# Changing a helical minibinder against ribonuclease P protein component 2

The starting design was an 87-residue minibinder that laid two helices against ribonuclease P protein component 2 from a Candidatus Aenigmatarchaeota archaeon. Every structure and outcome described here is a model's prediction, and none was checked in the lab.

Target sequence: MREKKRYIVFRIHSEQPVPYHSLKSAIIDSLLEFLGENDFAKAKPRLIKNLCNGKEGFLQTSPKWVDPCKFALALVHQVADQKIIIQTIKVAGTIKSGKLALIANKKFP

Starting binder: MSEQEYLELEQIQLEEMIDAASRFVKRFPGESRKRKERMLRFAELMYDRVRRRLARLAERGEDIEEYEENLEKIKRKLKRLIKEVRQ

Co-folded model of the target and the binder:
Amino acid sequence: MREKKRYIVFRIHSEQPVPYHSLKSAIIDSLLEFLGENDFAKAKPRLIKNLCNGKEGFLQTSPKWVDPCKFALALVHQVADQKIIIQTIKVAGTIKSGKLALIANKKFP
Amino acid sequence: MSEQEYLELEQIQLEEMIDAASRFVKRFPGESRKRKERMLRFAELMYDRVRRRLARLAERGEDIEEYEENLEKIKRKLKRLIKEVRQ
Repeated sequence: MREKKRYIVFRIHSEQPVPYHSLKSAIIDSLLEFLGENDFAKAKPRLIKNLCNGKEGFLQTSPKWVDPCKFALALVHQVADQKIIIQTIKVAGTIKSGKLALIANKKFP
Repeated sequence: MSEQEYLELEQIQLEEMIDAASRFVKRFPGESRKRKERMLRFAELMYDRVRRRLARLAERGEDIEEYEENLEKIKRKLKRLIKEVRQ
């Protein structure tokens, strides 16, 4: 049976778009600190590089670990010397659904 | 981004954080107490950060009554989470 996947779809609020490698480093560090190595390995959290454009992104994980991962995302407050807020927009079962949610959600113009 | 817009986003983020922790605690009652306490500790730290930012805006004379009311709602959620974790 195939492993179920969930996508945490998020928007990044910051002065300037956030470089991918800095974002990834900060998110992975927060996940490791919060979950610990063993649970990190179970959660298998993964940023989808092609869907991260400095202003939004997708974090893939399994259903059990969605809420812990959302928690860890909220702990990230600074990346590349700028204050940021990572706002979760939706937990989606498909990338298509997640993209639609980003289009529909306009928190700030 | 204005300081009030940032505070608004921080409050949205903090509330989601508390809700995520509450859902996790309820859905996985067999999870380790250490992990539940860790969630709680970080939620409390975030709450204090938001509270301090709100206080700074109030000292500058900004109109923050809406944010004070919302933070009280968040505080009540946090108190419930504390009880759920420490049963």

The binder's first helix ran from the target's strand residues H13 and I85 to its helical residues D67 and P68. The second helix faced target F34 and H77. Between the ends, binder M17, A21, M39 and F42 gathered around target F71, in a hydrophobic patch that included F34, A74 and L75.

Each step made several changes to the working design, the best so far, and was compared with it.

## Step 1: M1R, E5D, E31D

Binder M1 lay against target H13 and hydrogen-bonded through backbone to E15. Binder E5 had no steady partner, and E31 paired with target K64.

The changes were predicted to be tolerated, with no real difference, so the working design stayed. R1 only grazed the target, D5 met target F108, and D31 kept the salt bridge. The terminal methionine's contacts seemed dispensable here.

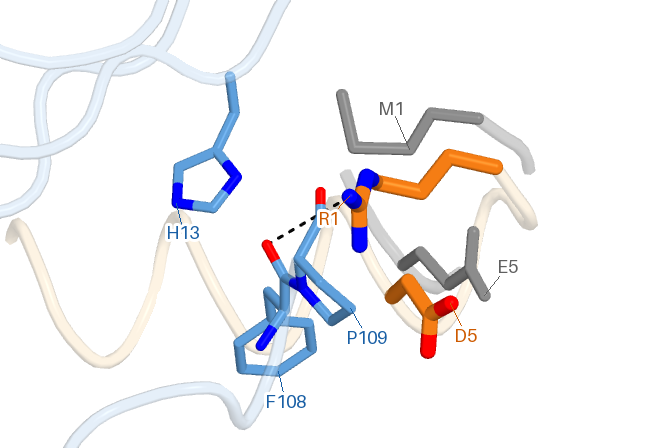
M1R and E5D near target H13, F108 and P109, with old side chains gray, new ones orange and target residues blue. Dashes in these pictures mark polar contacts in a single prediction; only those that persist from model to model count as bonds in the text.

## Step 2: E8S, E10D, F42M

Binder E8 had no lasting contact, E10 rested on target I85, and F42 covered target F34, F71 and L75.

This variant came out far behind in the prediction. S8 stayed free, D10 hardly reached I85, and M42 lost F34. Thinner packing at either site could explain the drop.

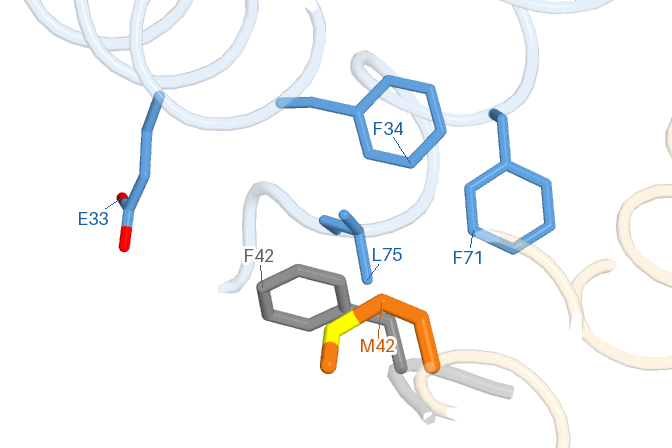
F42M beside target E33, F34, F71 and L75.

## Step 3: E10R, I12F, F24Y, R38K

Binder E10 touched target I85, I12 was free, and F24 sat on target P68. Binder R38 lay on target F34 and hydrogen-bonded to the E33 backbone.

The set was predicted to be damaging. R10 kept I85, F12 found target Q87 and F108, and Y24 added D67. However, the binder shifted, K38 turned to target D39, and binder M17 and A21 lost contacts with the hydrophobic patch, which may have outweighed the gains.

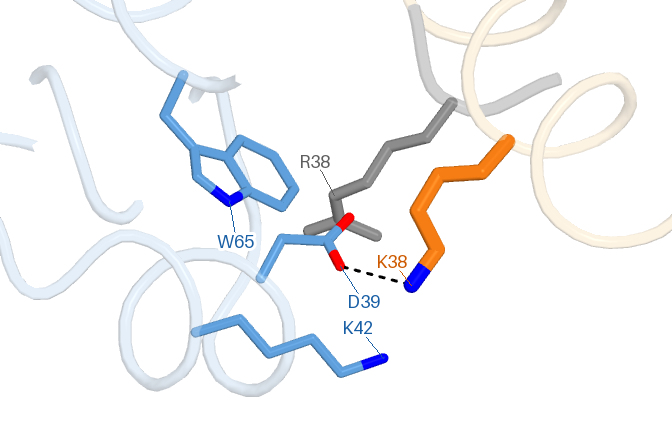
R38K near target D39, K42 and W65, with the old binder overlaid on the new pose.

## Step 4: L9F, M46L, R49K

Binder L9 nestled against target H13, I85 and F108. Both M46 and R49 contacted target H77, the arginine through a hydrogen bond.

The prediction put this variant behind. F9 lost F108, while L46 and K49 only brushed H77, so both edges appeared to loosen.

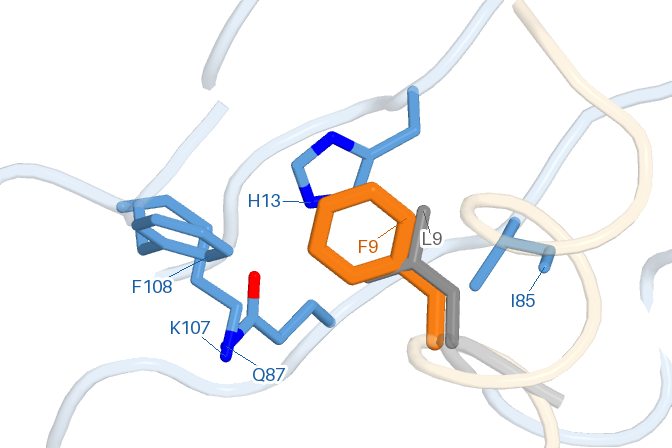
L9F among target H13, I85, Q87, K107 and F108.

## Step 5: E5R, E31A, F42L

Binder E5 was unpartnered, E31 paired with target K64 but lay near acidic D39, and F42 occupied the hydrophobic patch.

This combination came out ahead in the prediction and became the working design. L42 still reached target F34, F71 and L75, R5 grazed H13, and A31 gave up both attraction and repulsion. Leucine may have fitted better, or removing acidic groups may have helped.

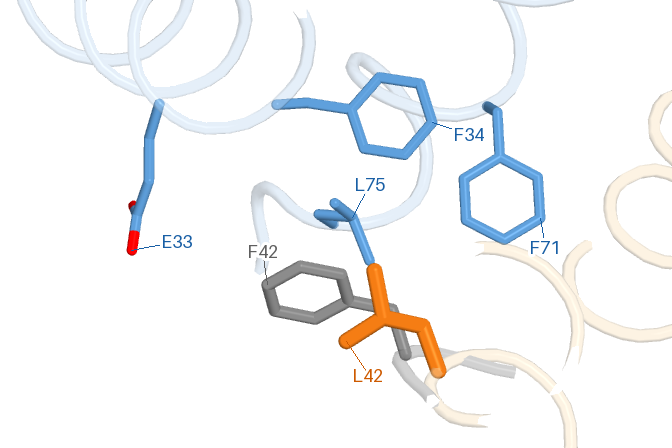
F42L against target E33, F34, F71 and L75.

## Step 6: R5I, E16K, R49K

Binder R5 and R49 skimmed target H13 and H77, respectively, while E16 formed a salt bridge with target K70.

The changes were predicted to be severely damaging. I5 lost touch, K49 remained marginal, and K16 bonded to the backbone of target T88. Reversing the charge beside K70 was the likeliest cost.

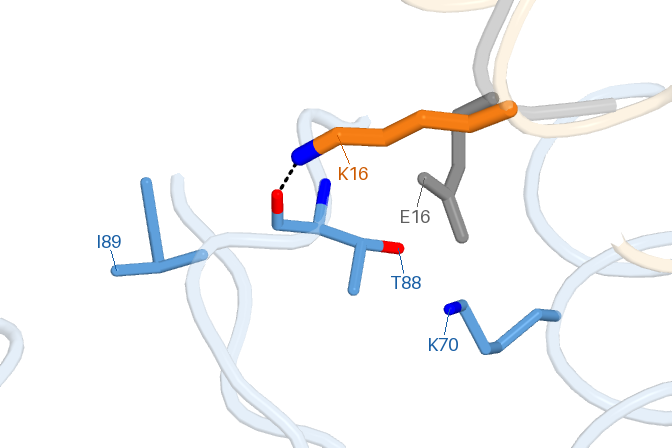
E16K near target K70, T88 and I89.

## Step 7: Q13Y, R23H, L42R

Binder Q13 lay on target A74 and I85 and hydrogen-bonded to the I86 backbone. Binder R23 paired with target D67, and L42 sat in the patch.

The variant fell far behind in the prediction, with no reliable placement on the target. Arginine would be costly to bury at 42, and tyrosine may have crowded position 13.

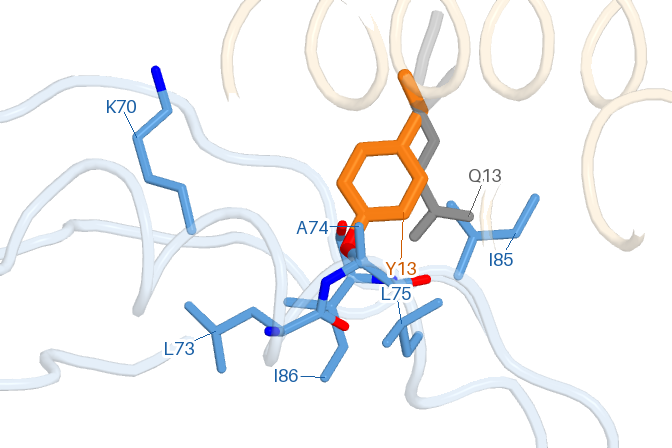
Q13Y near target K70, A74, L75, I85 and I86.

## Step 8: E10D, A21H, R38H, L42E

Binder E10 contacted target I85 and A21 contacted F71. Binder R38 bonded to the backbone of target E33 and F34, beside L42 in the patch.

This set was predicted to be highly damaging. D10 paired with target K83 and H21 kept F71, but H38 lost its hydrogen bonds and E42 ended up near target D39. Trading hydrophobic packing for repulsion probably hurt.

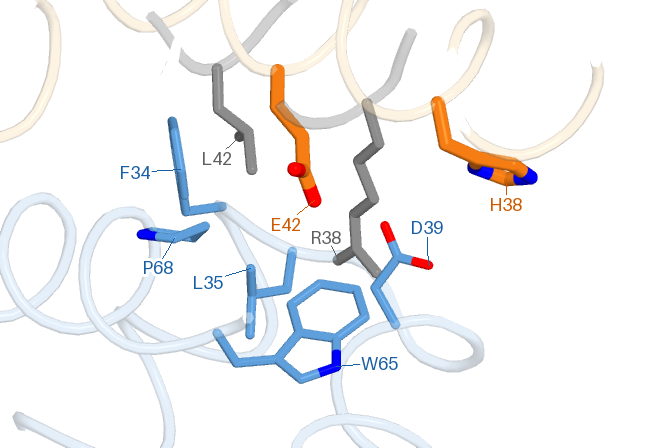
L42E and R38H near target F34, L35, D39, W65 and P68, with the old binder overlaid on the new pose.

## Step 9: F24R, R49H, R53T

Binder F24 covered target P68, R49 brushed H77, and R53 lay near the similarly charged target K83.

In the prediction, this one finished well behind. H49 and T53 had no steady contacts, while R24 stayed on P68. An aromatic face probably suited that proline ring better than a flexible, charged chain.

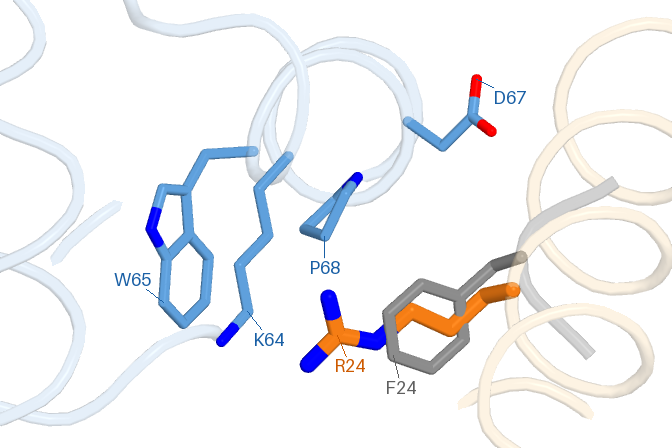
F24R beside target K64, W65, D67 and P68.

## Step 10: E8F, E16D, A21V, R38K

Binder E8 was free, E16 paired with target K70, A21 touched F71, and R38 held the backbone of target E33 and F34.

The result came out behind in the prediction. F8 gained target F108 and V21 kept F71, but the binder moved, D16 lost K70, and K38 approached target K42. Valine's extra bulk may have nudged the helix.

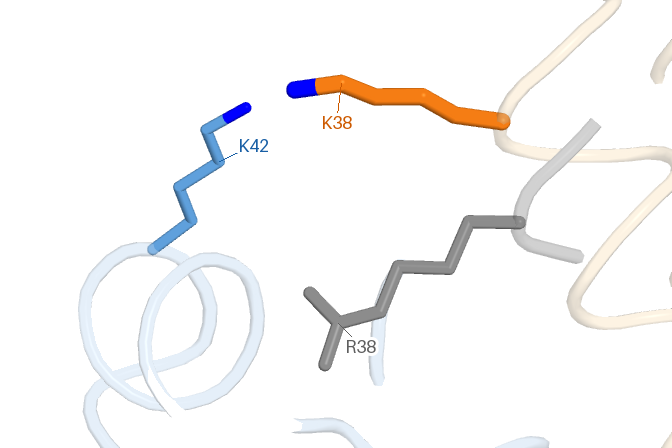
R38K near target K42, with the old binder overlaid on the new pose.

## Step 11: E8R, Q13A, R38K, R49S

Binder E8 touched nothing consistently, Q13 and R38 made their hydrogen bonds to target backbone, and R49 skimmed target H77.

These changes were predicted to be tolerated, about level with the working design, and were not kept. In a shifted pose, R8 stayed free, A13 touched target I85, K38 grazed D39, and S49 met F71. Binder E16 and R23 lost their salt bridges, but binder D19 took over target K70, perhaps compensating.

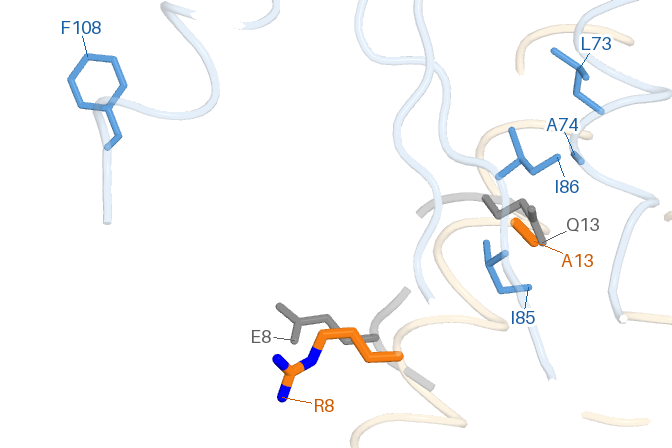
Q13A and E8R near target L73, A74, I85, I86 and F108.

## Step 12: R5L, E10V, R23K, R35M

Binder R5 grazed target H13, E10 touched I85, and R23 paired with D67. Binder R35 bonded to the backbone of target F34 and L35 and paired with D39.

The group was predicted to be damaging. L5 met target F108, V10 kept I85, and M35 rested on F34 and L35. The new packing apparently did not repay the salt bridges lost at 23 and 35.

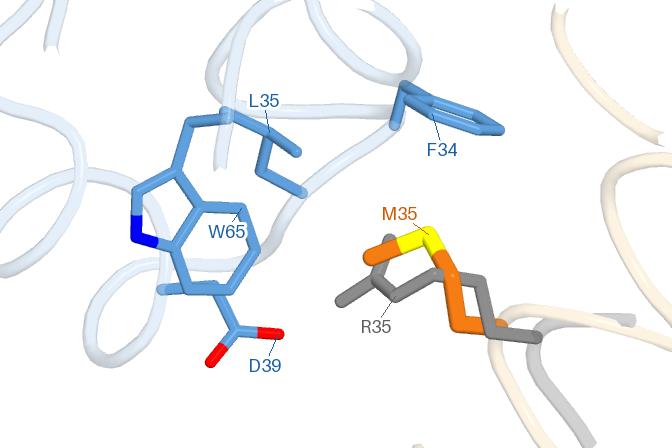
R35M beside target F34, L35, D39 and W65.

## Step 13: R5E, F28Y, R38A, R49A

Binder R5 and R49 had only glancing contacts, F28 leaned on target K64, and R38 gripped the backbone of target E33 and F34.

The variant came out even in the prediction, leaving the working design unchanged. The binder shifted: E5 and A38 barely met the target, Y28 let go, and A49 reached target F71. Binder R41 bonded to the backbone of target F34 and L35, possibly standing in for R38.

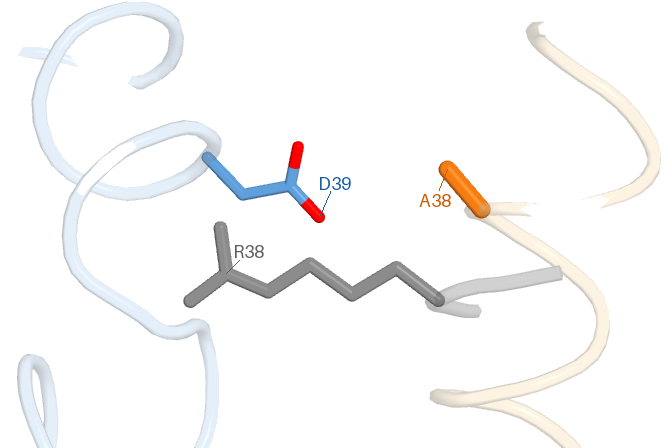
R38A near target D39, with the old binder overlaid on the new pose.

## Step 14: Q13S, F28Y, R38K, R49K

Binder Q13 bonded to the target I86 backbone, F28 lay on target K64, R38 held the backbone of E33 and F34, and R49 brushed H77.

Together these were predicted to be advantageous and were carried forward. S13 made only light contact, Y28 stayed on K64, K38 kept the E33 bond, and K49 hydrogen-bonded to H77. Binder M17 regained target L75, lost in step 5, so a smaller residue at 13 may have let the helix settle. Both lysines had also appeared in losing variants, so their value was uncertain.

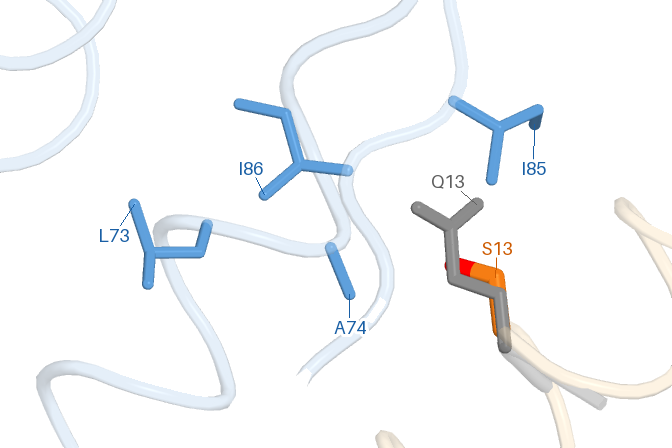
Q13S beside target L73, A74, I85 and I86.

## Step 15: A20S, S22I, R35F, M46K

Binder A20 touched target D67, S22 was free, and M46 lay on target H77. Binder R35 paired with target D39 and bonded to the backbone of F34 and L35.

The prediction placed this variant ahead, making it the working design. S20 kept D67, I22 stayed free, F35 covered target F34 and L35, and K46 bonded to the A74 backbone. Methionine at 35 had reached the same residues in a losing set, so a rigid ring might cover them better, though the other changes could share the credit.

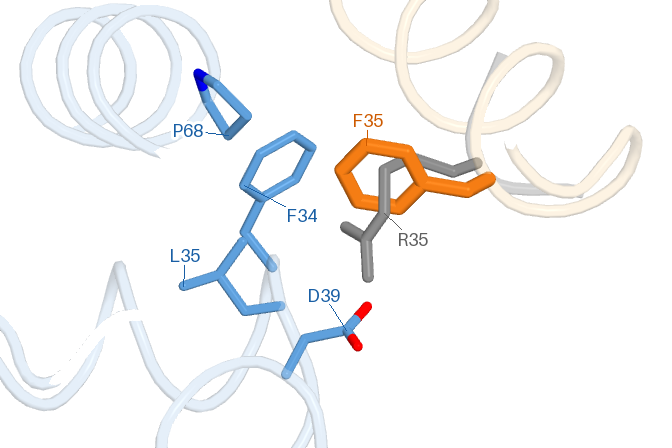
R35F against target F34, L35, D39 and P68.

## Step 16: R5W, M17P, F24A

Binder R5 now bonded to the backbone of target P109, M17 spanned F71, A74 and L75, and F24 covered P68.

Heavy damage was predicted. W5 found target F108, but P17 lost L75 and A24 scarcely reached P68. Proline also lacks the backbone NH that a helix needs, making it a strong suspect.

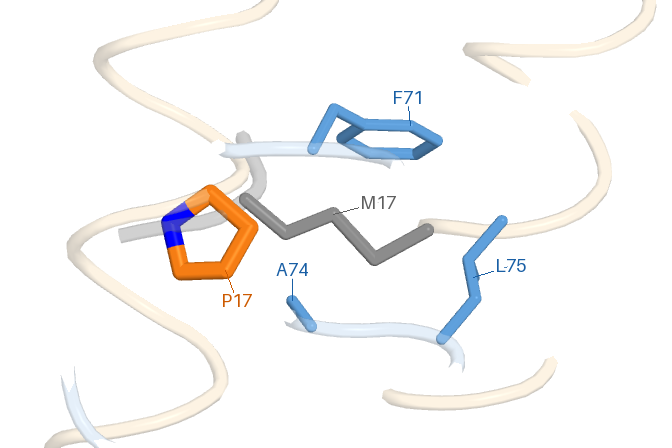
M17P beside target F71, A74 and L75.

## Step 17: L9N, S20R, F35W, M39Y

Binder L9 touched target H13 and I85, S20 touched D67, F35 covered F34 and L35, and M39 bridged F34 and F71.

This variant trailed far behind in the prediction, and its position on the target was uncertain. Larger side chains at 20, 35 and 39 may have overfilled the interface, while asparagine removed hydrophobic surface at 9.

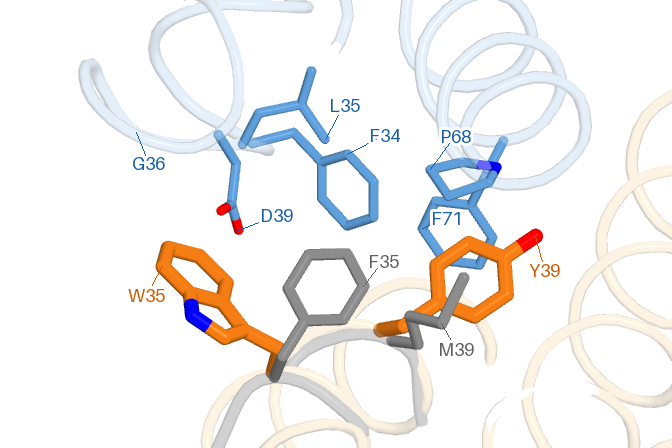
F35W and M39Y near target F34, L35, D39, P68 and F71, with the variant overlaid on the earlier pose.

## Step 18: S13N, S20N, L42M, K49S

Binder S13 lightly met target A74, I85 and I86, and S20 touched D67. Binder L42 filled the patch, and K49 by now only skimmed target H77.

The changes were predicted to be damaging, although N13 hydrogen-bonded to the target I86 backbone and N20 to K70. S49 lost contact, M42 lost target L75, and packing along the first helix thinned. The added bonds seemed a poor exchange for close fit.

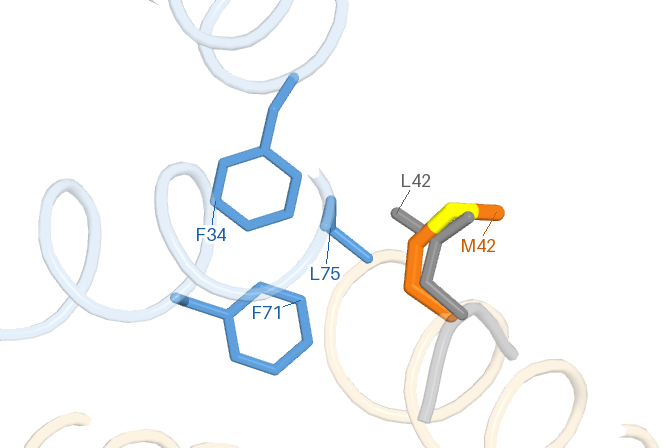
L42M against target F34, F71 and L75.

## Step 19: L9Y, F35L, K38Y, L42V

Binder L9 rested on target H13 and I85. Binder F35, K38 and L42 surrounded target F34, with K38 also bonding to the backbone there.

This set came out behind in the prediction. Y9 kept its partners, but binder L35 lost target L35, Y38 lost the hydrogen bonds, and V42 no longer reached F34. Poorer coverage around F34 was a plausible cause.

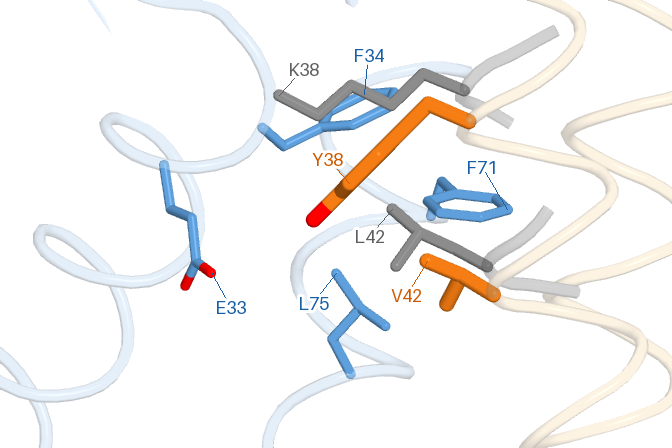
L42V and K38Y near target E33, F34, F71 and L75.

## The final design and what the target wants

The best design came from step 15 and combined the changes of steps 5, 14 and 15. It came out far ahead of the start in the prediction, with a confidently modelled interface.

Final binder: MSEQRYLELEQISLEEMIDSAIRFVKRYPGASRKFKEKMLRLAELKYDKVRRRLARLAERGEDIEEYEENLEKIKRKLKRLIKEVRQ

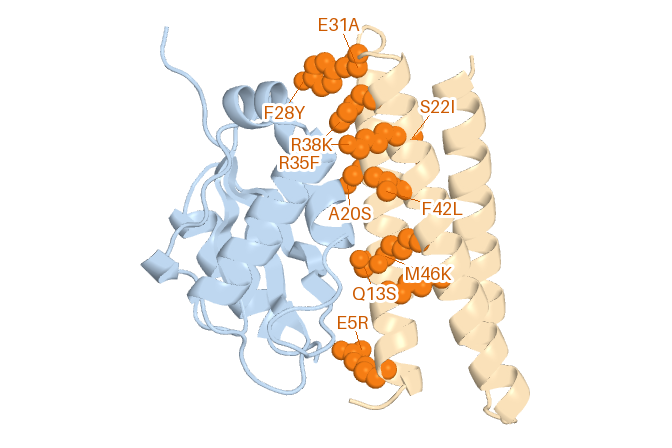
The final complex, with the target pale blue, the binder pale orange and side chains that differ from the start as orange spheres.

No change was tested alone, so these preferences are inferences. The predictions favored a close hydrophobic fit over target F34, L35, F71, A74 and L75, supplied by binder M17, A21, F35, M39 and L42. At 42, leucine or the original phenylalanine covered the patch, whereas methionine, valine and charged residues appeared only in losing variants. Binder L9 on target H13 and I85, E10 on I85, and F24 on P68 were also never replaced successfully.

Around that core, the predictions favored an acidic binder residue near target K70, arginine at 23 near target D67, and small side chains at 13 and 20. Hydrogen-bond donors such as binder K38 and K46 suited the exposed target backbone, while positions 5 and 49 were more forgiving. They disfavored charge in the hydrophobic patch, proline within the first helix, bulk at 13, 20 or 21, and new peripheral contacts gained at the expense of central packing.